# Fitting a minibinder to a helical patch on a DUF1266 protein

How does a small protein grip a surface where greasy and charged groups sit side by side? The target, a DUF1266 domain-containing protein from Betaproteobacteria, offers a mostly helical patch that mixes aromatic and aliphatic side chains with acids and bases. A binder must cover the former without cutting the latter off from water or polar partners.

Target sequence: MKDIATLEYEYFLLRYAWGTGAGCVEWAVTRLSKDEEGDDLEVVLLASARGRDEISPLVATILERYCGADRASDEYMAGKYVAALRRAYRLGEETVESLDIKFTAMYSTLGYPPWLTMLSRNCEYALDIPIFEEPFEKEFEYVASVWAAAASLAEFYASYSRATSNSHDIASR

Starting binder: RRRRRYRVKVDDDDVVEFLEIRGYDDNEEIMELFIKLYDSDYLDKLSDEEFDEIIDRLEELFAER

All structures and binding changes here are computed, and none has been checked by experiment. Each variant is compared with the parent sequence, meaning the best design up to that point. The binder has 65 residues, so every higher number belongs to the target.

## 1. Y38->F and F51->Y

Q: Binder Y38, in helix 2, lies against target M118, R121 and Y125 and hydrogen-bonds to N122. F51, in helix 4, touches Y125 and I129. What if they trade side chains?

A: Predicted affinity rises, and this variant becomes the parent sequence. F38 gives up the N122 hydrogen bond but adds F132 and a backbone hydrogen bond to R121, while Y51 keeps only Y125. A plain ring may suit the hydrophobic surroundings of position 38, though either substitution could be responsible.

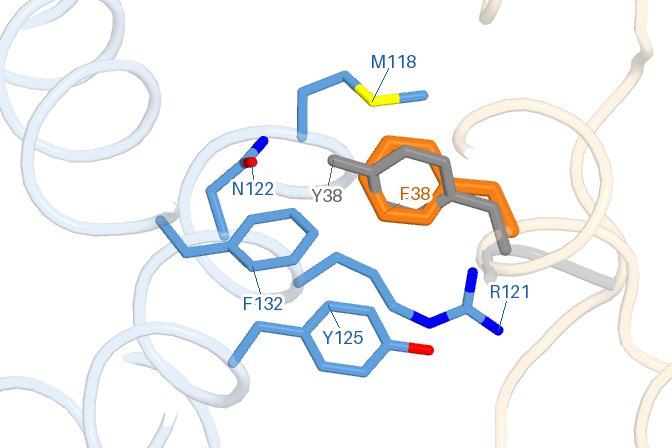
Y38->F beside target M118, R121, N122, Y125 and F132, with the old side chain gray, the new one orange and target residues blue. In every panel, a dashed line is a polar contact in that particular model; a bond that most other predictions lack is treated as absent in the text.

## 2. F18->V and S40->K

Q: F18, in helix 1, spans target M118, N122, P135 and E139, while S40, in helix 3, grazes R121. How do valine and lysine fare here?

A: The variant underperforms in silico. V18 reaches only M118, and K40 finds no lasting partner. Losing the broad ring is the likeliest cost, although the two changes are not separated.

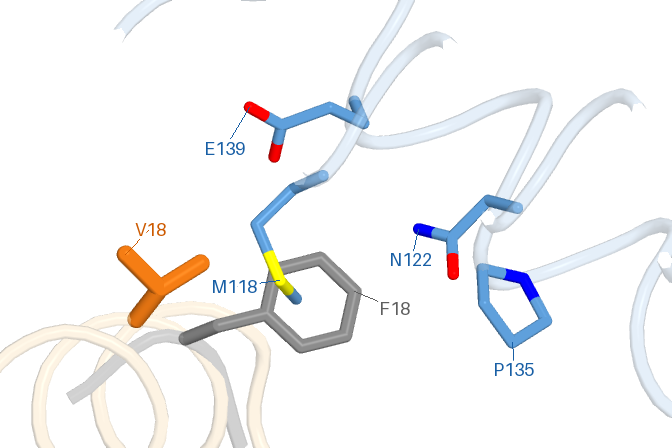
F18->V with target M118, N122, P135 and E139.

## 3. I21->N

Q: I21, in helix 1, makes only glancing contact with target T164. What does a polar amide do there?

A: Predicted affinity is higher, so N21 joins the parent sequence. It merely brushes T164 and S167, and the contacts offer no clear explanation. A compact polar group may be more comfortable at this hydroxyl-bearing edge.

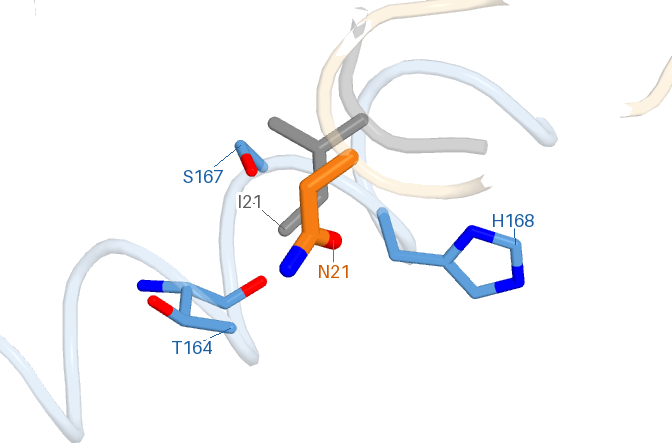
I21->N near target T164, S167 and H168.

## 4. L58->F and F62->Y

Q: L58 and F62, both in helix 4, rest on target I131. What happens when both grow?

A: Predicted affinity falls sharply. F58 adds F132 and Y62 hydrogen-bonds to E134, but F18 loses N122, Y6 loses Y125 and R22 loses its backbone hydrogen bond to K138. The extra bulk may shift the binder off its other supports.

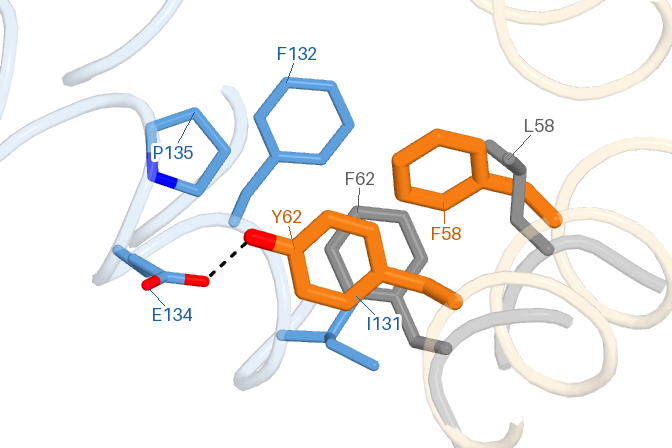
L58->F and F62->Y around target I131, F132, E134 and P135.

## 5. V10->P

Q: V10, in the N-terminal loop, sits on target T117. How does proline compare?

A: The substitution is expected to hurt. P10 keeps T117 and adds M118, so lost contact is not the explanation. Proline may restrict the backbone in a way that suits this loop poorly.

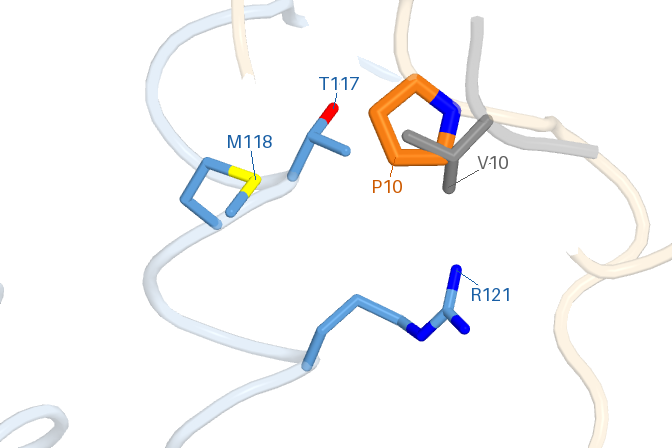
V10->P with target T117, M118 and R121.

## 6. F38->M and Y51->W

Q: F38 lies against target R121 and Y125, and Y51 lightly touches Y125 and I129. What follows from a flexible chain at one and a larger ring at the other?

A: Predicted affinity is far lower, and the binder cannot be placed reliably. Methionine lacks a flat aromatic face and tryptophan may crowd its neighbors, but neither can be singled out.

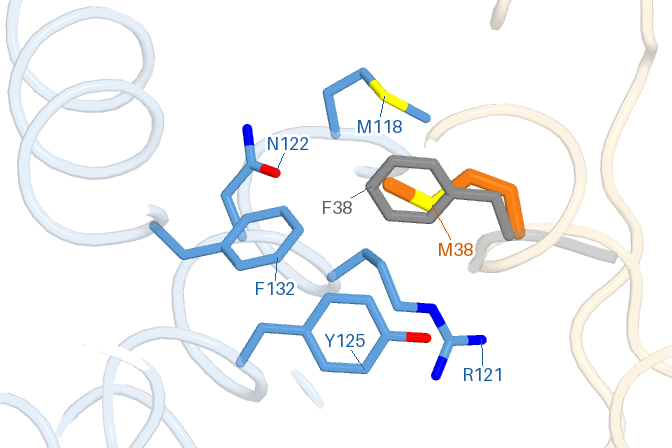
F38->M with target M118, R121, N122, Y125 and F132.

## 7. N21->R and F38->Y

Q: N21 skims target T164 and S167, and F38 contacts R121 and Y125. What about arginine at 21 with the original tyrosine at 38?

A: The pair is predicted to diminish binding greatly. R21 forms a salt bridge with E139 and touches Y142, and Y38 regains the N122 hydrogen bond. However, R22 loses Y142 and its backbone bond to K138. R21 may be competing with its neighbor, and the restored hydroxyl may add to the cost.

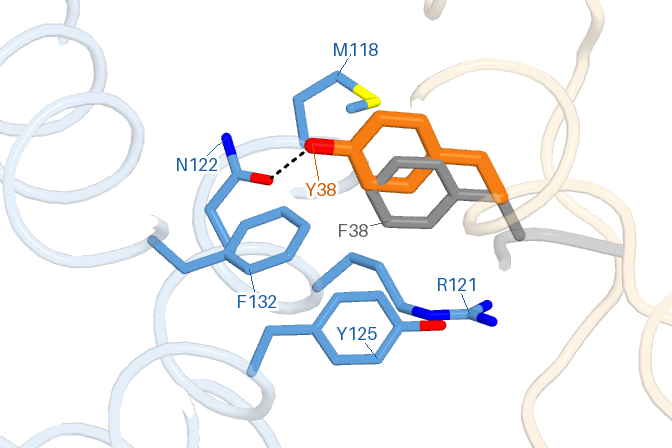
F38->Y with target M118, R121, N122, Y125 and F132.

## 8. N21->M

Q: N21 has only its light contact with target T164 and S167. How does a long, uncharged side chain behave here?

A: This variant badly underperforms in silico. M21 reaches Y142, while F18 loses N122, Y6 loses Y125 and Y24 loses its hydrogen bond to E134. Both long side chains tried at 21 extend to Y142, which suggests that reaching it disturbs the fit.

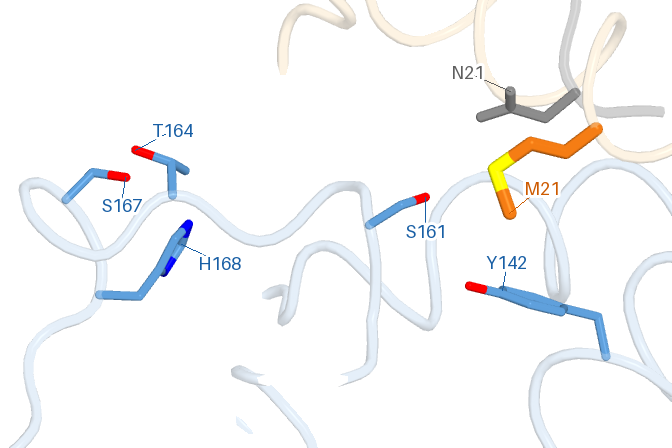
N21->M among target Y142, S161, T164, S167 and H168.

## 9. E17->N

Q: E17, in helix 1, rests against target T164. Does its charge matter?

A: Predicted affinity hardly moves, and the parent sequence stays. N17 touches S167 instead, so this polar edge seems to accept an acid or an amide.

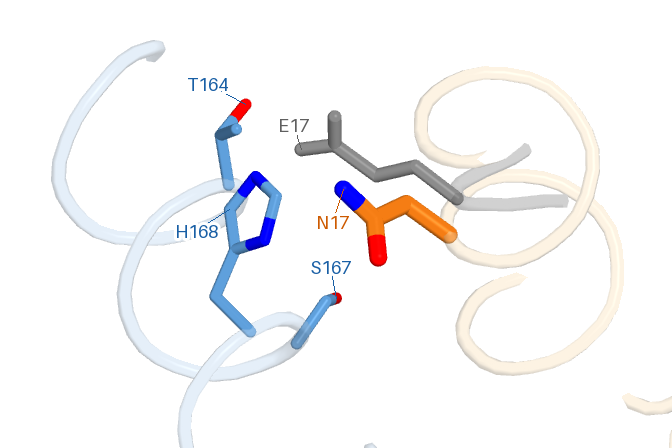
E17->N near target T164, S167 and H168.

## 10. Y24->F

Q: Y24, in the loop after helix 1, lies on target P135 and hydrogen-bonds to E134. What is its hydroxyl worth?

A: Predicted affinity is essentially unchanged, so Y24 remains. F24 lies across E134, P135 and K138, and this wider contact may offset the missing hydrogen bond.

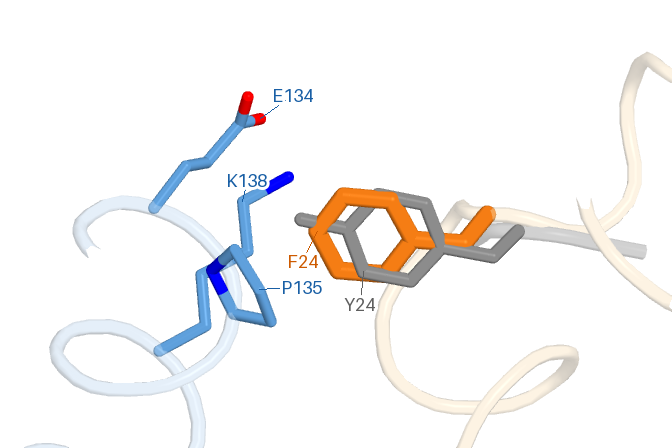
Y24->F with target E134, P135 and K138.

## 11. I55->N and R65->F

Q: I55, in helix 4, covers target I129, and the C-terminal R65 forms a salt bridge with E134. What if one turns polar and the other aromatic?

A: Predicted affinity drops steeply, with no dependable binding pose. One substitution removes a hydrophobic partner and the other a charge pair, so either could account for the loss.

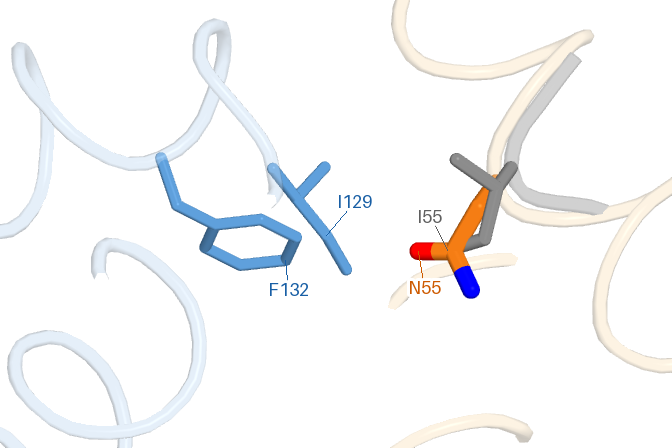
I55->N overlaid on the parent's pose, with target I129 and F132.

## 12. F34->I

Q: F34, in helix 2, meets target F132 and P135. Can an aliphatic side chain stand in?

A: The substitution is expected to hurt a great deal. I34 holds no consistent target contact, and R22 comes away from K138. Isoleucine probably lacks the reach and flat face that this spot needs.

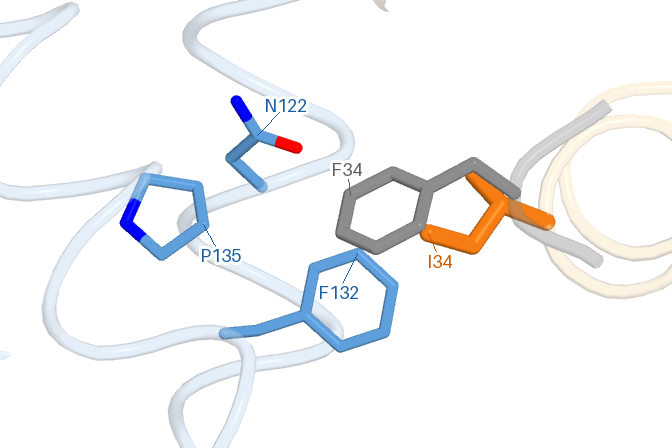
F34->I with target N122, F132 and P135.

## 13. R4->F and E17->N

Q: R4, in the N-terminal loop, touches target Y125 and E124, hydrogen-bonds to the E124 backbone and pairs with D128. E17 touches T164. What happens when both charges go?

A: The variant performs about as well as the parent sequence in silico and is not kept. F4 lies on R121, E124 and Y125, and N17 hydrogen-bonds to the S161 backbone. Binder R2 takes over the salt bridge with D128, which may cushion the change.

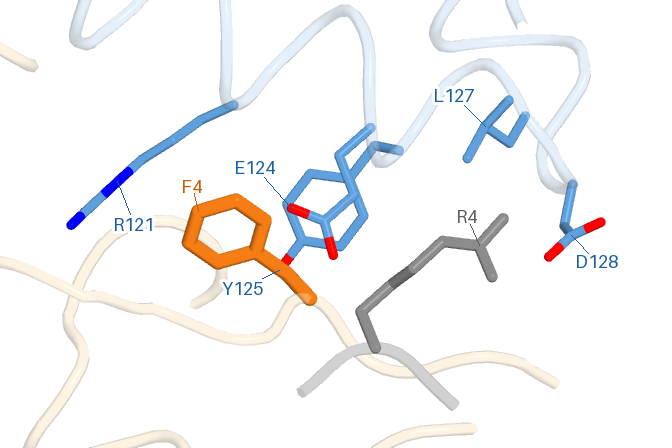
R4->F with target R121, E124, Y125, L127 and D128.

## 14. E59->V

Q: E59, in helix 4, leans on target I131. How does valine do against this hydrophobic partner?

A: Predicted affinity falls. V59 still touches I131, so the local contacts say little. Valine is a poorer helix former than glutamate, which may matter here.

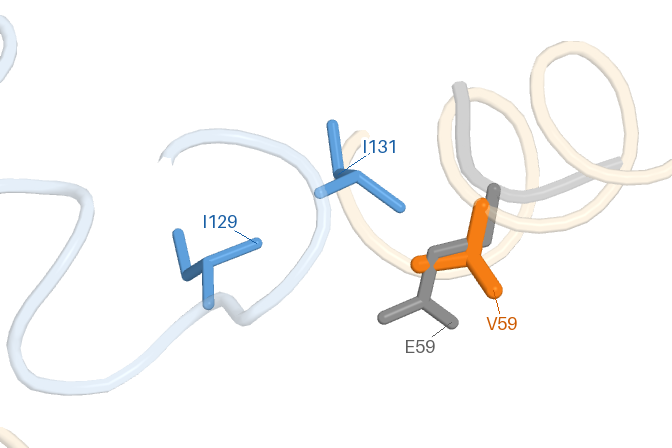
E59->V beside target I129 and I131.

## 15. V8->A

Q: V8, in the N-terminal loop, contacts target Y112, and its backbone hydrogen-bonds to R121. What does trimming it do?

A: Predicted affinity is lower. A8 keeps the backbone bond but touches Y107 in place of Y112, and Y6 loses R121, E124 and Y125. Valine may hold the loop where Y6 can engage.

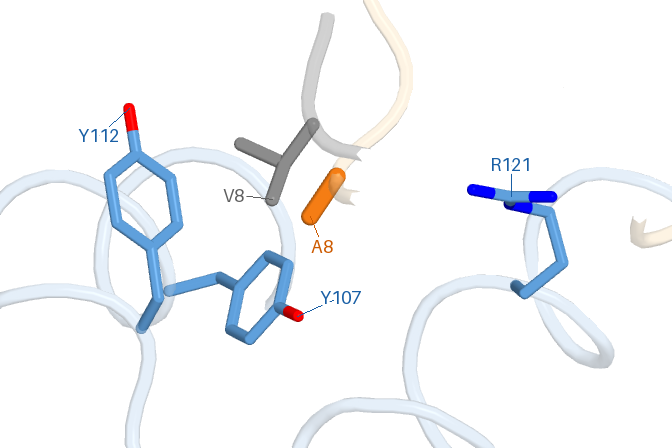
V8->A with target Y107, Y112 and R121.

## 16. E17->K and L37->F

Q: E17 touches target T164. L37, in helix 2, contacts Y125 and F132 and makes a backbone hydrogen bond to Y125. What do a charge reversal and an added ring bring?

A: Together they are predicted to diminish binding. K17 has no stable target contact, while F37 keeps leucine's partners and adds I129. The cause could be the lysine or crowding by the ring.

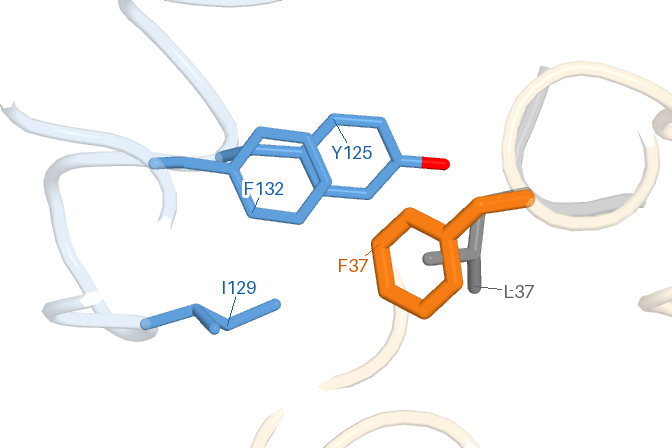
L37->F with target Y125, I129 and F132.

## 17. V10->A and E20->D

Q: V10 sits on target T117, and E20, in helix 1, just reaches H168. What if both are shortened?

A: Predicted affinity is much lower, and no trustworthy pose emerges. Alanine may leave the loop poorly anchored, and aspartate may weaken the helix. This variant alone cannot tell the two apart.

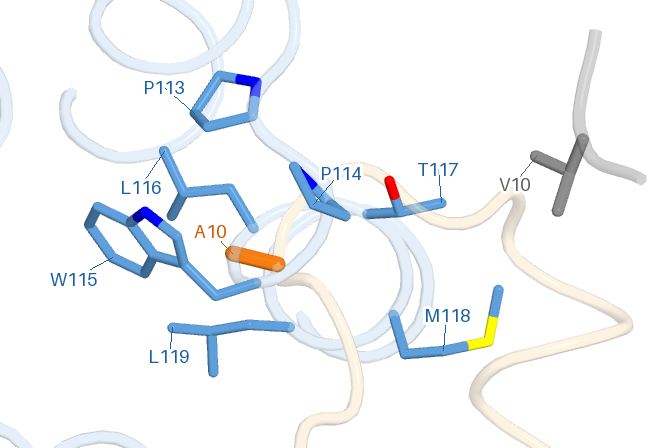
V10->A overlaid on the parent's pose, with target residues P113 through L119.

## 18. E20->D and F34->Y

Q: E20 grazes target H168, and F34 meets F132 and P135. How does the shorter acid fare alongside a hydroxyl on that ring?

A: The combination is expected to hurt. D20 makes no lasting contact, while Y34 keeps F132, loses P135 and hydrogen-bonds to N122. The hydroxyl may pull the ring out of place, though D20 could contribute. A pose survives with D20 here, hinting that A10 matters in the previous variant.

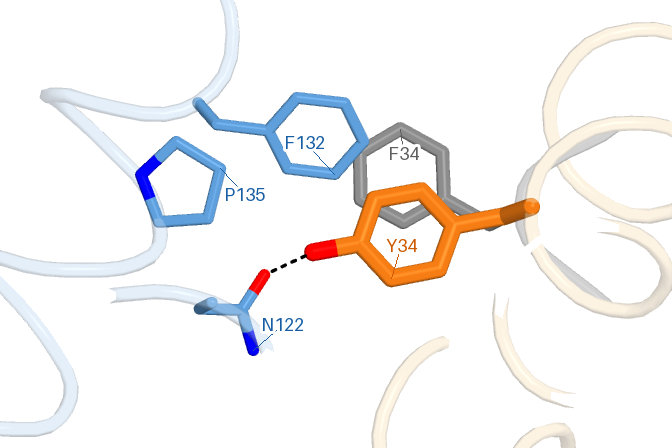
F34->Y with target N122, F132 and P135.

## 19. Y6->W and Y24->F

Q: Y6, in the N-terminal loop, lies on target R121, E124 and Y125. Y24 touches P135 and hydrogen-bonds to E134. What comes of replacing both tyrosines?

A: This variant outperforms the parent sequence in silico, and both substitutions are kept. W6 retains R121 and Y125 and hydrogen-bonds to E124, F24 spans E134, P135 and K138, and F38 gains M118 and N122. Since Y24->F alone is neutral, W6 is the likelier source, perhaps because indole combines a broad face with a hydrogen-bond donor.

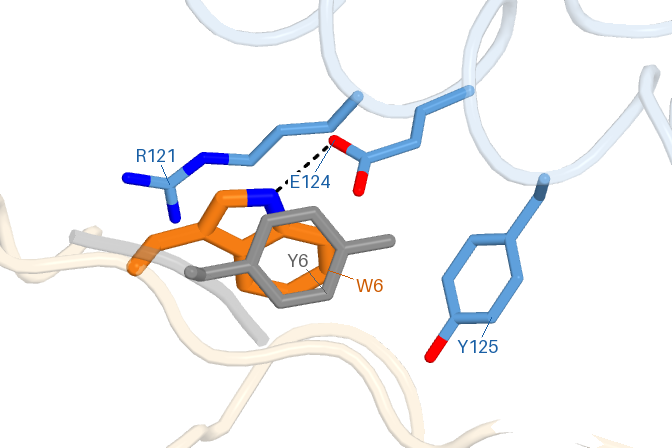
Y6->W with target R121, E124 and Y125.

## What this target wants

The best design carries Y6->W, I21->N, Y24->F, Y38->F and F51->Y. Its predicted affinity is far higher than the starting binder's, and its interface is modelled with confidence.

Final binder: RRRRRWRVKVDDDDVVEFLENRGFDDNEEIMELFIKLFDSDYLDKLSDEEYDEIIDRLEELFAER

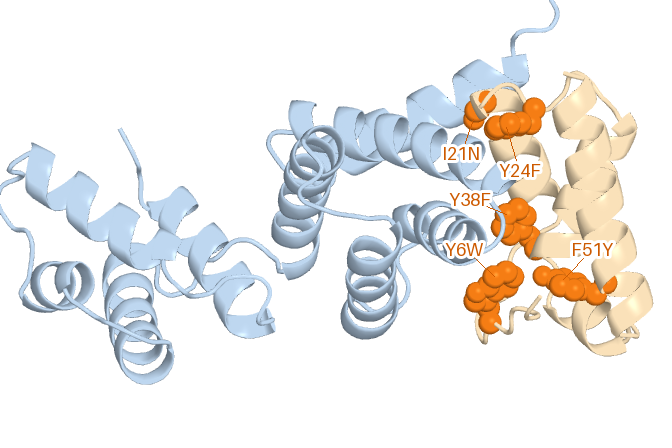
The final complex, with the target pale blue, the binder pale orange and side chains that differ from the start as orange spheres.

The predictions favor a center of plain aromatic rings. Binder F18, F34 and F38, joined by L37, cover target M118, N122, Y125, F132 and P135. The clearest evidence is at 34, where isoleucine alone brings a large predicted loss. Along helix 4, I55, L58, E59 and F62 cover target I129 and I131.

In the N-terminal loop, the models favor tryptophan at 6, against target R121, E124 and Y125, and valine at 8 and 10. Around the rim, binder R4 pairs with E124 and D128, R22 with E139, and R65 with E134. Position 21 does best with a compact amide, while 4, 17 and 24 tolerate some change.

The predictions argue against shrinking the central rings, trimming the loop valines, placing long side chains at 21 or valine at 59, and enlarging 58 and 62 together. An added hydrogen bond or salt bridge is no guarantee, since several variants gain one, lose contacts elsewhere and are predicted to bind more weakly.